Designing a minibinder against ribosomal protein uL5

Our target is large ribosomal subunit protein uL5 from Ehrlichia ruminantium.

Target sequence: MLKDLYKTQIVPSLQNKLGYSNVMQVPKIVKVCLNMGLGIRGSDSKVMNSCVRDLALIAGQKPVATSVKKSIAGFKIRKGFPIGCKVTLRNNKMYEFLERLIYVVLPREQDFKGLSINQFDGCGNISIGIKEHISFLEVDYDKIDKILGLDINIVTNAVNNKDAKLLLMEFGLPFIN

Starting binder sequence: SEEERRQEDMRQYIELVRYLLNYMQKQKRKGIPISEYDRRFLTRMLDIFEEGDREDNDPEGLELVRQMRALL

Predicted complex (target, then binder):
Amino acid sequence: MLKDLYKTQIVPSLQNKLGYSNVMQVPKIVKVCLNMGLGIRGSDSKVMNSCVRDLALIAGQKPVATSVKKSIAGFKIRKGFPIGCKVTLRNNKMYEFLERLIYVVLPREQDFKGLSINQFDGCGNISIGIKEHISFLEVDYDKIDKILGLDINIVTNAVNNKDAKLLLMEFGLPFIN
Amino acid sequence: SEEERRQEDMRQYIELVRYLLNYMQKQKRKGIPISEYDRRFLTRMLDIFEEGDREDNDPEGLELVRQMRALL
């Protein structure tokens, strides 16, 4: 699917467009980081449990907690108290998630008109916010107690935003302009 | 290092699973039933956790998953 497309079509295309003499210089997607941050709402065990379940189903991989590091500042939030969850996808699970994102989730977003170059961090990484995680088919629309947001960070080894944009466009991510 | 990141991830995961187990135990003590629909989704979640625990050779994770399945 996208993994095979990258190897057979995207690598040659980018090598030609970017003028690299060695195929090993062609940028790739390194990892995709998913994060659902709940902040103080993470103190609600029902919301936290739903967050973990939904993220695990969306990612297809066991998540890890994002926890409070300082207990003194959070009177009701103690050190080690979970305030969200995250998962880092690599290799096959990364490509499987990207397929769902590009072909299912983003086309279903009513407010989505394309990614902006401003969403890049300057180092070839882009952040995508999904306002409602129900855009993923793995999440049951009828059983959601609370609509949660999902932050997606696509990490590449491209040397700059221009190369990263070309890489992501070859994967089929739509950009404004 | 990569091994340090792996060990920290395993610890953060165990912290998460213990949190979930405690929540499920509280719900059962309160007599709050698990719907057939919720049971299906929780089972899928636990299958994902178990797969990862086997890949990581994490017996603590596997035991926690076993305890959560017993509550379903």
């Amino acid at each position: 699917m996208l993994k095979d497309l990258y190897k057979t079509q995207i690598v040659p295309s980018l090598q030609n467009k970017l003028g690299y003499s060695n195929v090993m210089q062609v940028p790739k997607i390194v990892k995709v980081c998913l994060n659902m941050g709940l902040g103080i709402r993470g103190s609600d065990s029902k919301v936290m449990n739903s967050c973990v379940r939904d993220l695990a189903l969306i990612a297809g991989q066991k998540p890890v907690a994002t926890s409070v590091k300082k207990s003194i500042a959070g009177f009701k939030i103690r050190k080690g108290f979970p305030i969200g969850c995250k998962v880092t996808l690599r290799n096959n699970k990364m490509y499987e998630f990207l397929e769902r994102l590009i072909y299912v989730v983003l086309p279903r977003e009513q407010d989505f008109k394309g990614l902006s170059i401003n969403q890049f961090d300057g180092c070839g990484n882009i952040s995508i916010g999904i306002k409602e995680h129900i855009s993923f088919l793995e999440v049951d629309y009828d059983k959601i107690d609370k609509i949660l947001g999902l932050d997606i960070n696509i990490v590449t080894n491209a040397v700059n935003n221009k190369d990263a944009k070309l890489l992501l466009m070859e994967f089929g991510l739509p950009f404004i302009n | 290092s990569e091994e340090e990141r792996r060990q920290e991830d395993m610890r953060q995961y165990i912290e998460l699973v213990r949190y979930l187990l405690n929540y499920m135990q509280k719900q059962k003590r309160k007599g709050i039933p698990i719907s057939e629909y919720d049971r299906r989704f929780l089972t899928r979640m636990l299958d994902i956790f178990e797969e990862g625990d086997r890949e990581d050779n994490d017996p603590e994770g596997l035991e926690l998953v076993r305890q959560m399945r017993a509550l379903l």

Every structure and outcome here is a computational prediction, and none has been checked by experiment.

1. We begin with Asp38Ile, in the binder's second helix. This mutant badly underperforms the starting design in silico. Asp38 only grazes the target's Arg53 and Lys143, yet with isoleucine the binder cannot be placed reliably. A negative charge near those basic side chains may matter more than the slight contact suggests. The starting design remains our template, the best design so far, on which each mutant is built.

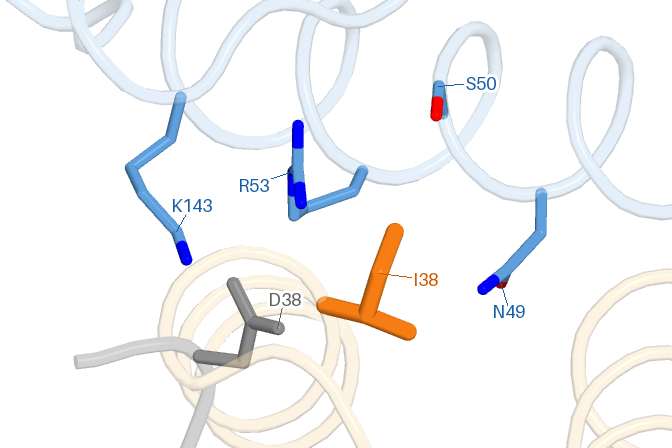
Asp38Ile is overlaid on the template's pose near target Asn49, Arg53 and Lys143, with the old side chain gray, the new one orange and target residues blue. The close-ups each come from a single predicted structure, whose polar contacts are dashed; the text goes by what most predictions agree on, which may be fewer bonds.

2. Next we pair Leu16Ile in the first helix with Asp56Gly in the second, and the mutant underperforms by a wide margin. In the template, Leu16 nestles against target Val52, Pro63, Val64 and Ala65, while Asp56 forms a salt bridge with target Lys62. The mutant has no convincing bound arrangement. Isoleucine branches closer to the backbone, and glycine removes a charge and tends to loosen helices, so either mutation could be responsible.

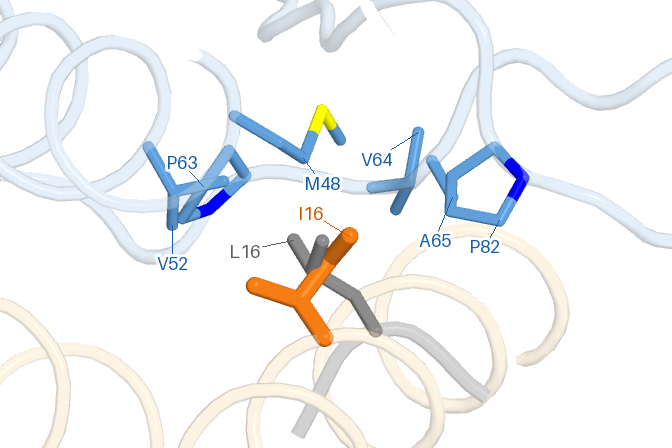
Leu16Ile is overlaid on the template's pose among target Val52, Pro63, Val64 and Ala65.

3. With Phe49Val, in the second helix, the binder severely underperforms the template. The phenylalanine ring lies against target Lys62 and Pro63, and no dependable complex emerges without it. Valine is also hydrophobic, but it is probably too short to cover that surface.

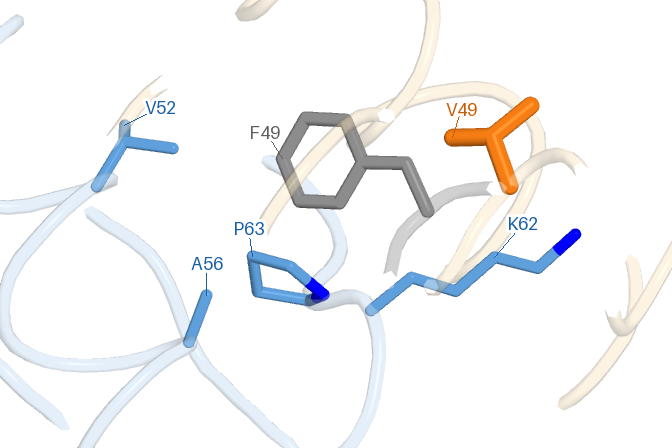
Phe49Val is superimposed on the template's pose beside target Val52, Ala56, Lys62 and Pro63.

4. Glu15Asp, in the first helix, performs about level with the template. Glutamate makes a hydrogen bond to target Ser67, whereas the shorter aspartate keeps no lasting contact with the target. That bond therefore seems to contribute little. We stay with Glu15.

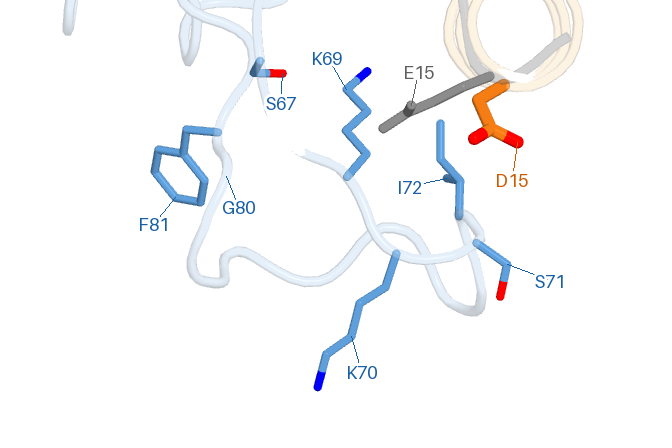
Glu15Asp appears with target Ser67, Lys69, Gly80 and Phe81.

5. Now take Tyr13His, also in the first helix, which outperforms the template in silico. Both rings rest against target Lys62, but histidine adds a hydrogen bond to the backbone of target Pro63. Its compact ring plausibly puts a nitrogen where the backbone can pair with it. Elsewhere, the binder's Glu15 lets go of target Ser67, again suggesting that this bond is dispensable. His13 becomes part of the template.

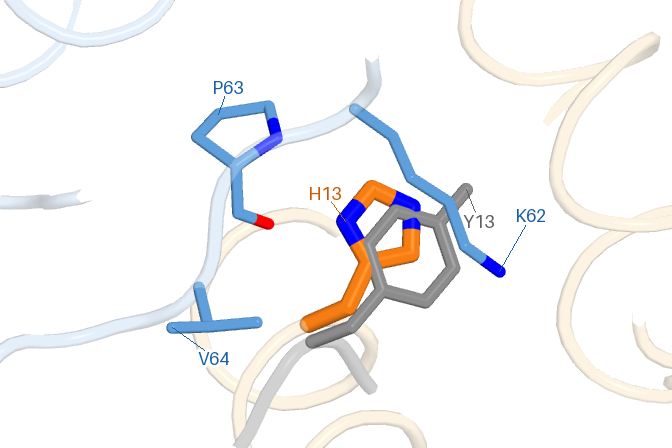
Tyr13His is shown beside target Lys62, Pro63 and Val64.

6. Glu51Asn, in the second helix, greatly underperforms the new template. Glu51 only brushes target Lys93, but the asparagine mutant finds no well-defined position on the target. Lost charge attraction or a less stable helix might contribute, though the contacts alone do not explain so large an effect.

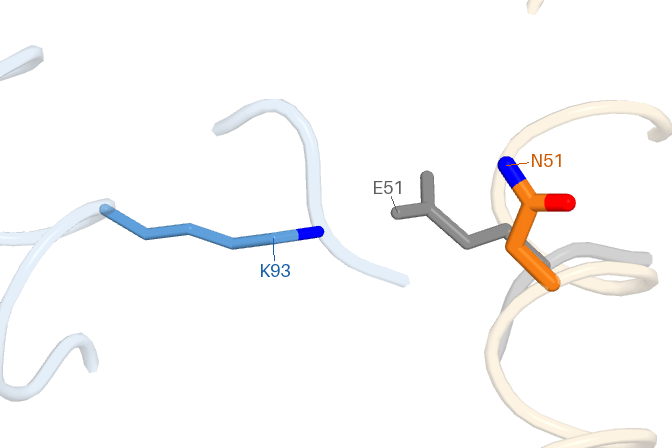
Glu51Asn is laid over the template's pose near target Lys93.

7. The first-helix mutations His13Gln and Tyr19Leu come together, and this mutant also underperforms heavily. In the template, His13 engages target Lys62 and Pro63, while Tyr19 hydrogen-bonds to target Ser45 and leans on Met48 and Pro82. With both rings replaced, the modelled placement becomes unreliable. We cannot tell how much of the loss belongs to each mutation.

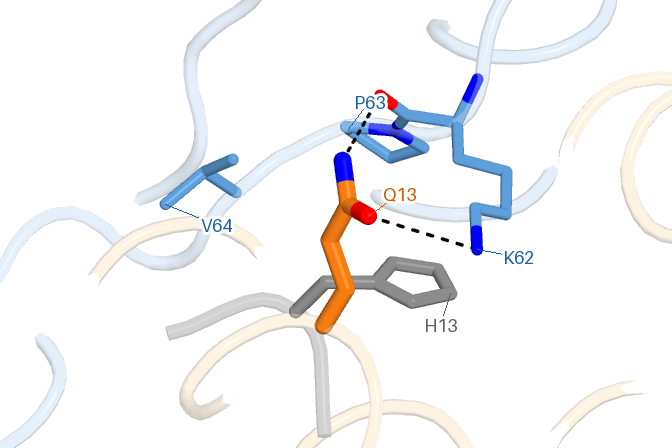
His13Gln is drawn with target Lys62, Pro63 and Val64.

8. When we make Leu20Asp in the first helix, the mutant underperforms by a long way. Leucine sits against target Asn49 and Val52, whereas aspartate forms a hydrogen bond to Asn49 and a salt bridge with target Arg53. That sounds attractive, but the neighbouring contacts rearrange: binder His13 loses its backbone bond to target Pro63, and binder Gln12 leaves target Val64. The new polar contacts probably cannot repay that disruption and the cost of partly burying a charge.

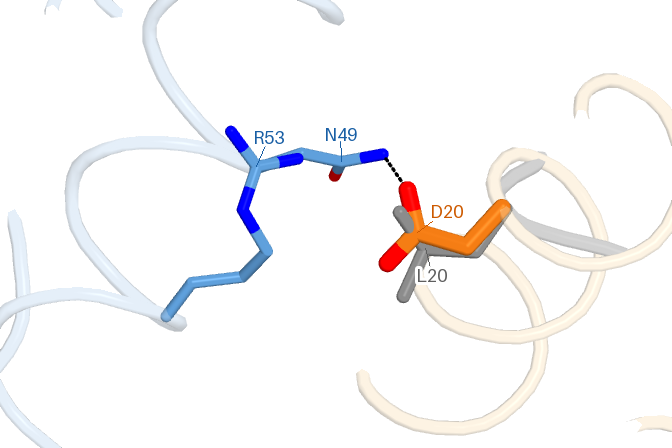
Leu20Asp is shown with target Asn49 and Arg53, with the template binder overlaid on the mutant's pose.

9. Asp53Leu, in the second helix, sharply underperforms in silico. Asp53 joins the binder's Asp56 in pairing with the positive charge of target Lys62. Leucine cannot make that salt bridge, and no trustworthy complex is predicted. The acidic surroundings that the binder offers this lysine appear to help anchor it.

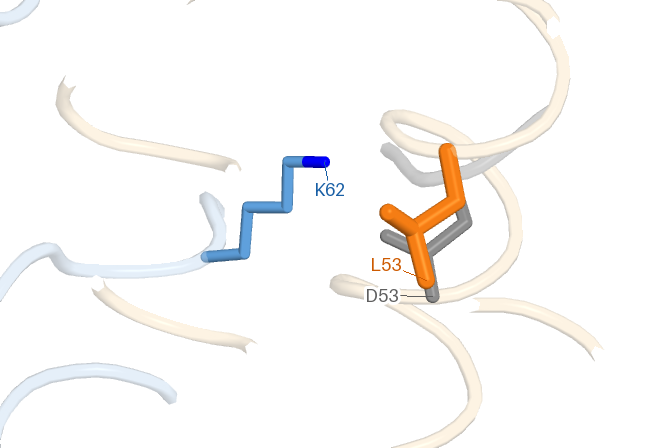
Asp53Leu is superimposed on the template's pose next to target Lys62.

10. Staying in the second helix, we come to Phe41Leu, which outperforms the template. Phenylalanine touches target Arg53, Leu57 and Asp140. Leucine keeps Arg53 and Leu57 and gives up Asp140, while the binder's neighbouring Leu42 now reaches Arg53 too. The smaller side chain may let the helix settle more comfortably against the target. We carry Leu41 forward alongside His13.

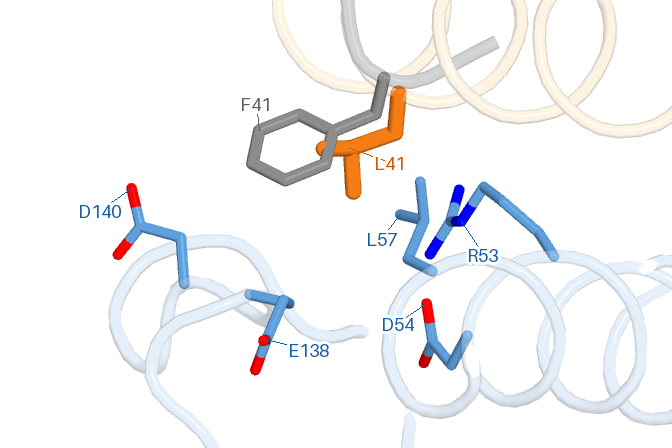
Phe41Leu appears among target Arg53, Leu57 and Asp140.

11. Lys26Glu, in the first helix, comes out on a par with the template. Neither side chain stays in contact with the target, which is presumably why even a charge reversal is tolerated. The template keeps Lys26.

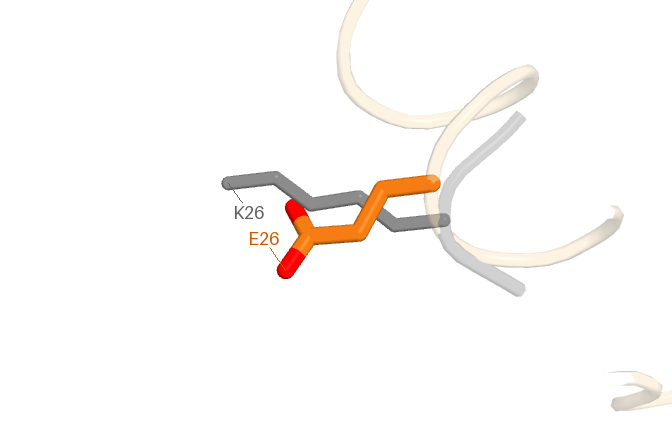
Lys26Glu is shown with no target residue near enough to draw.

12. His13Met, in the first helix, underperforms by a large margin. Methionine lies against target Pro63 and Val64, but loses histidine's contact with Lys62 and its hydrogen bond to the Pro63 backbone. The binder's Leu16 also slips away from Pro63 and Val64. A flexible hydrophobic chain seems a poor substitute for a ring that makes a directional bond.

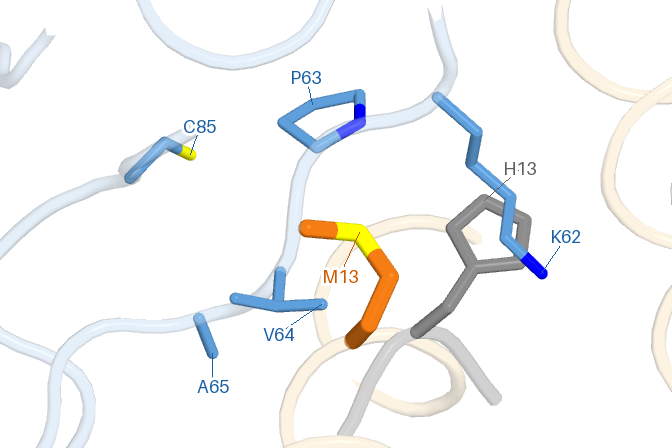
His13Met is drawn near target Lys62, Pro63, Val64 and Ala65.

13. With Glu15Lys, in the same helix, the binder strongly underperforms. In this template Glu15 merely skims target Ser67 and Gly80, yet lysine leaves the binder without a credible docking position. Those faint contacts do not account for the result, although repulsion from the target's nearby Lys69 and Lys70 is one possibility.

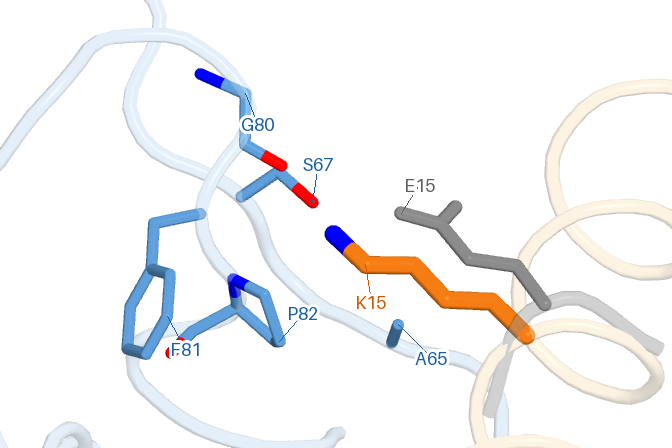
Glu15Lys is overlaid on the template's pose near target Ala65, Ser67, Gly80 and Pro82.

14. Now we combine Glu15Ile in the first helix with Arg44Ser in the second, and the pair outperforms the template in silico. Where glutamate hardly engaged the target, Ile15 fits against Ala65 and Pro82, a nonpolar patch that plausibly suits it. Ser44 retains only a trace of arginine's contact with target Leu57. Meanwhile, binder Gln12 gains a backbone-to-backbone hydrogen bond with target Ala65 and a hydrogen bond to Ser67. Binder Tyr19 trades its bond to target Ser45 and its contact with Met48 for Phe81, and binder Tyr37 stops pressing on target Asp140. The gains cluster around position 15, but neither mutation is tested alone, so the credit belongs to the pair. Both enter the template.

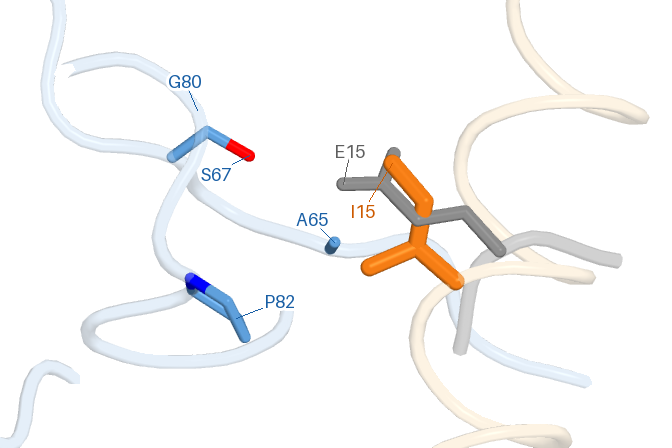
Glu15Ile appears with target Ala65, Ser67, Gly80 and Pro82.

15. Back in the first helix, His13Phe greatly underperforms this template. Phenylalanine still rests on target Lys62, but its ring cannot hydrogen-bond to the backbone of target Pro63. This close comparison suggests that histidine's polar nitrogen supplies something that an aromatic ring alone does not.

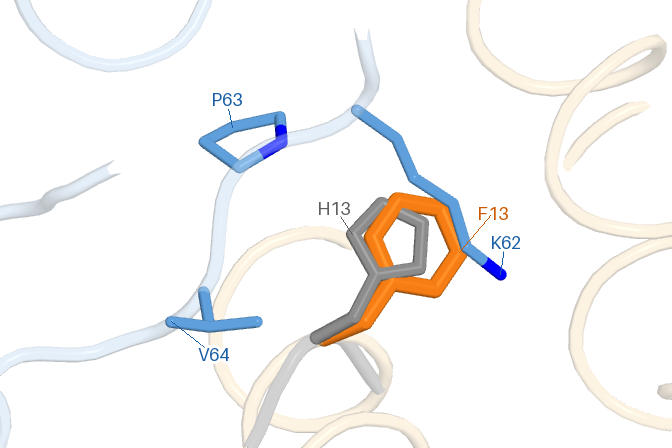
His13Phe is shown next to target Lys62, Pro63 and Val64.

16. A helical turn earlier, Asp9Trp severely underperforms as well. Asp9 sits against target Val64, whereas the mutant is modelled in a different pose, with tryptophan on target Phe112, Lys113 and Pro174. The bulky ring may fit poorly at the original site, or it may favor another hydrophobic surface.

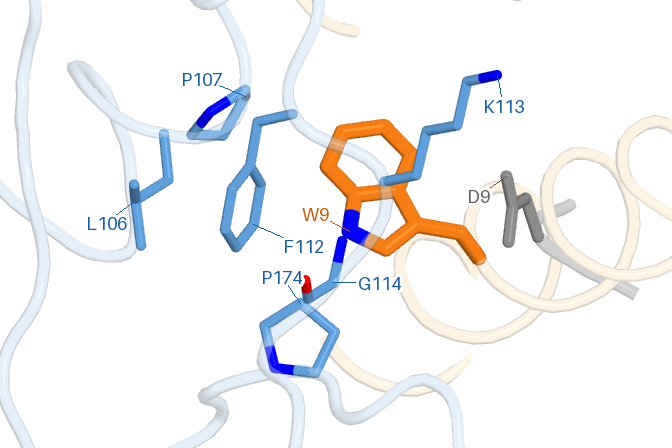
Asp9Trp is drawn near target Phe112, Lys113 and Pro174, with the template binder overlaid on the mutant's pose.

17. His13Ala trims the first-helix ring down to a methyl group, and the mutant underperforms heavily. Alanine still touches target Lys62, but the bond to the Pro63 backbone disappears. Binder Asp9 also leaves target Val64, and binder Gln12 loses its bonds to target Ala65 and Ser67. Although binder Tyr19 recovers its interactions with target Ser45 and Met48, that does not compensate. We can infer that His13 helps hold its neighbours in register.

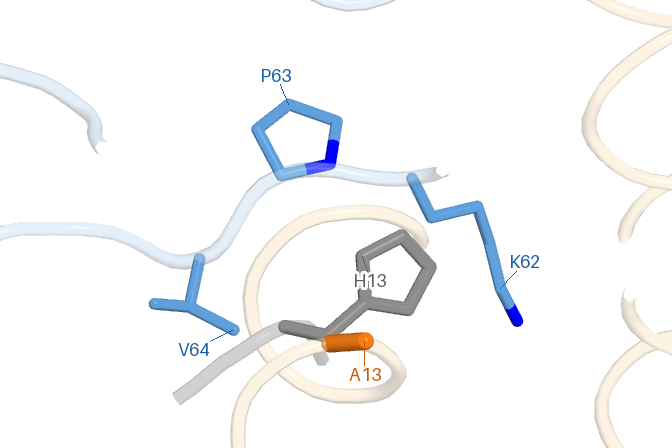
His13Ala appears beside target Lys62, Pro63 and Val64.

18. Leu20Gln, in the first helix, underperforms the template in silico. Glutamine keeps leucine's contact with target Asn49, so the differences lie elsewhere. Binder Tyr19 gains contacts with target Gly42, Ser45 and Met48, while target Arg53 loses both its salt bridge with binder Asp38 and its contact with binder Leu42. Taken with the larger setback from aspartate, this suggests that position 20 prefers a nonpolar side chain.

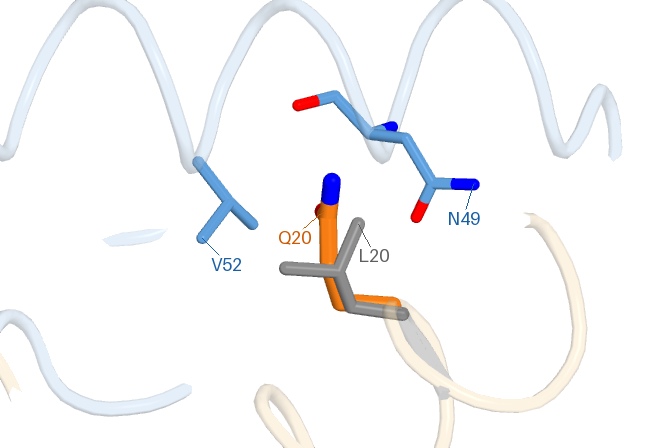
Leu20Gln is shown with target Asn49 and Val52.

The best design overall is mutant 14, which carries Tyr13His, Glu15Ile, Phe41Leu and Arg44Ser. It far outperforms the starting design in silico, and its interface is predicted with confidence.

Its sequence is: SEEERRQEDMRQHIILVRYLLNYMQKQKRKGIPISEYDRRLLTSMLDIFEEGDREDNDPEGLELVRQMRALL

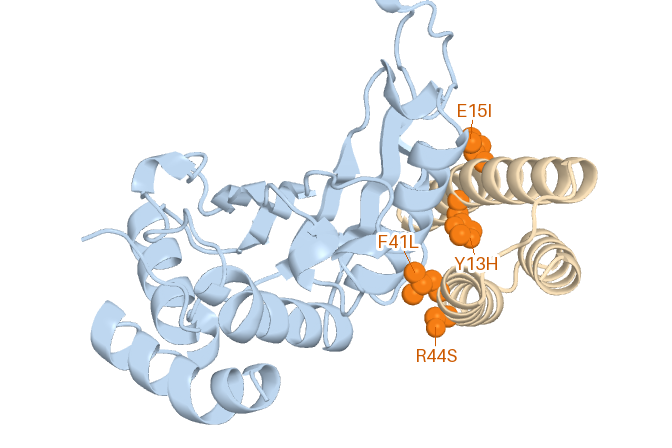
The whole final complex shows the target in pale blue and the binder in pale orange, with the side chains from Tyr13His, Glu15Ile, Phe41Leu and Arg44Ser as orange spheres.

So what does this target want from a binder? Along the first helix, the predictions favor histidine at position 13, resting on target Lys62 and bonding to the backbone of Pro63. Beside it, binder Gln12 hydrogen-bonds to target Ala65 and Ser67. Nonpolar side chains fill out this face: Leu16 on the target patch around Val52 and Pro63, Leu20 against target Asn49, and Ile15, tested only together with Ser44, on target Ala65 and Pro82. Binder Tyr19 extends the surface over target Phe81 and Pro82.

Along the second helix, the predictions favor leucine over phenylalanine at position 41, against target Arg53 and Leu57, but phenylalanine over valine at position 49, against target Lys62 and Pro63. They also favor acids facing the target's basic residues, with Asp38 at Arg53, and Asp53 and Asp56 around Lys62. The binder's Glu51 appears worth keeping despite its marginal contact.

For predicted binding, the things to avoid are removing those acids, replacing His13, and putting a polar side chain at position 20, lysine at 15 or tryptophan at 9. A new hydrogen bond or salt bridge is not enough by itself, because we also have to ask what the rest of the interface gives up to make it.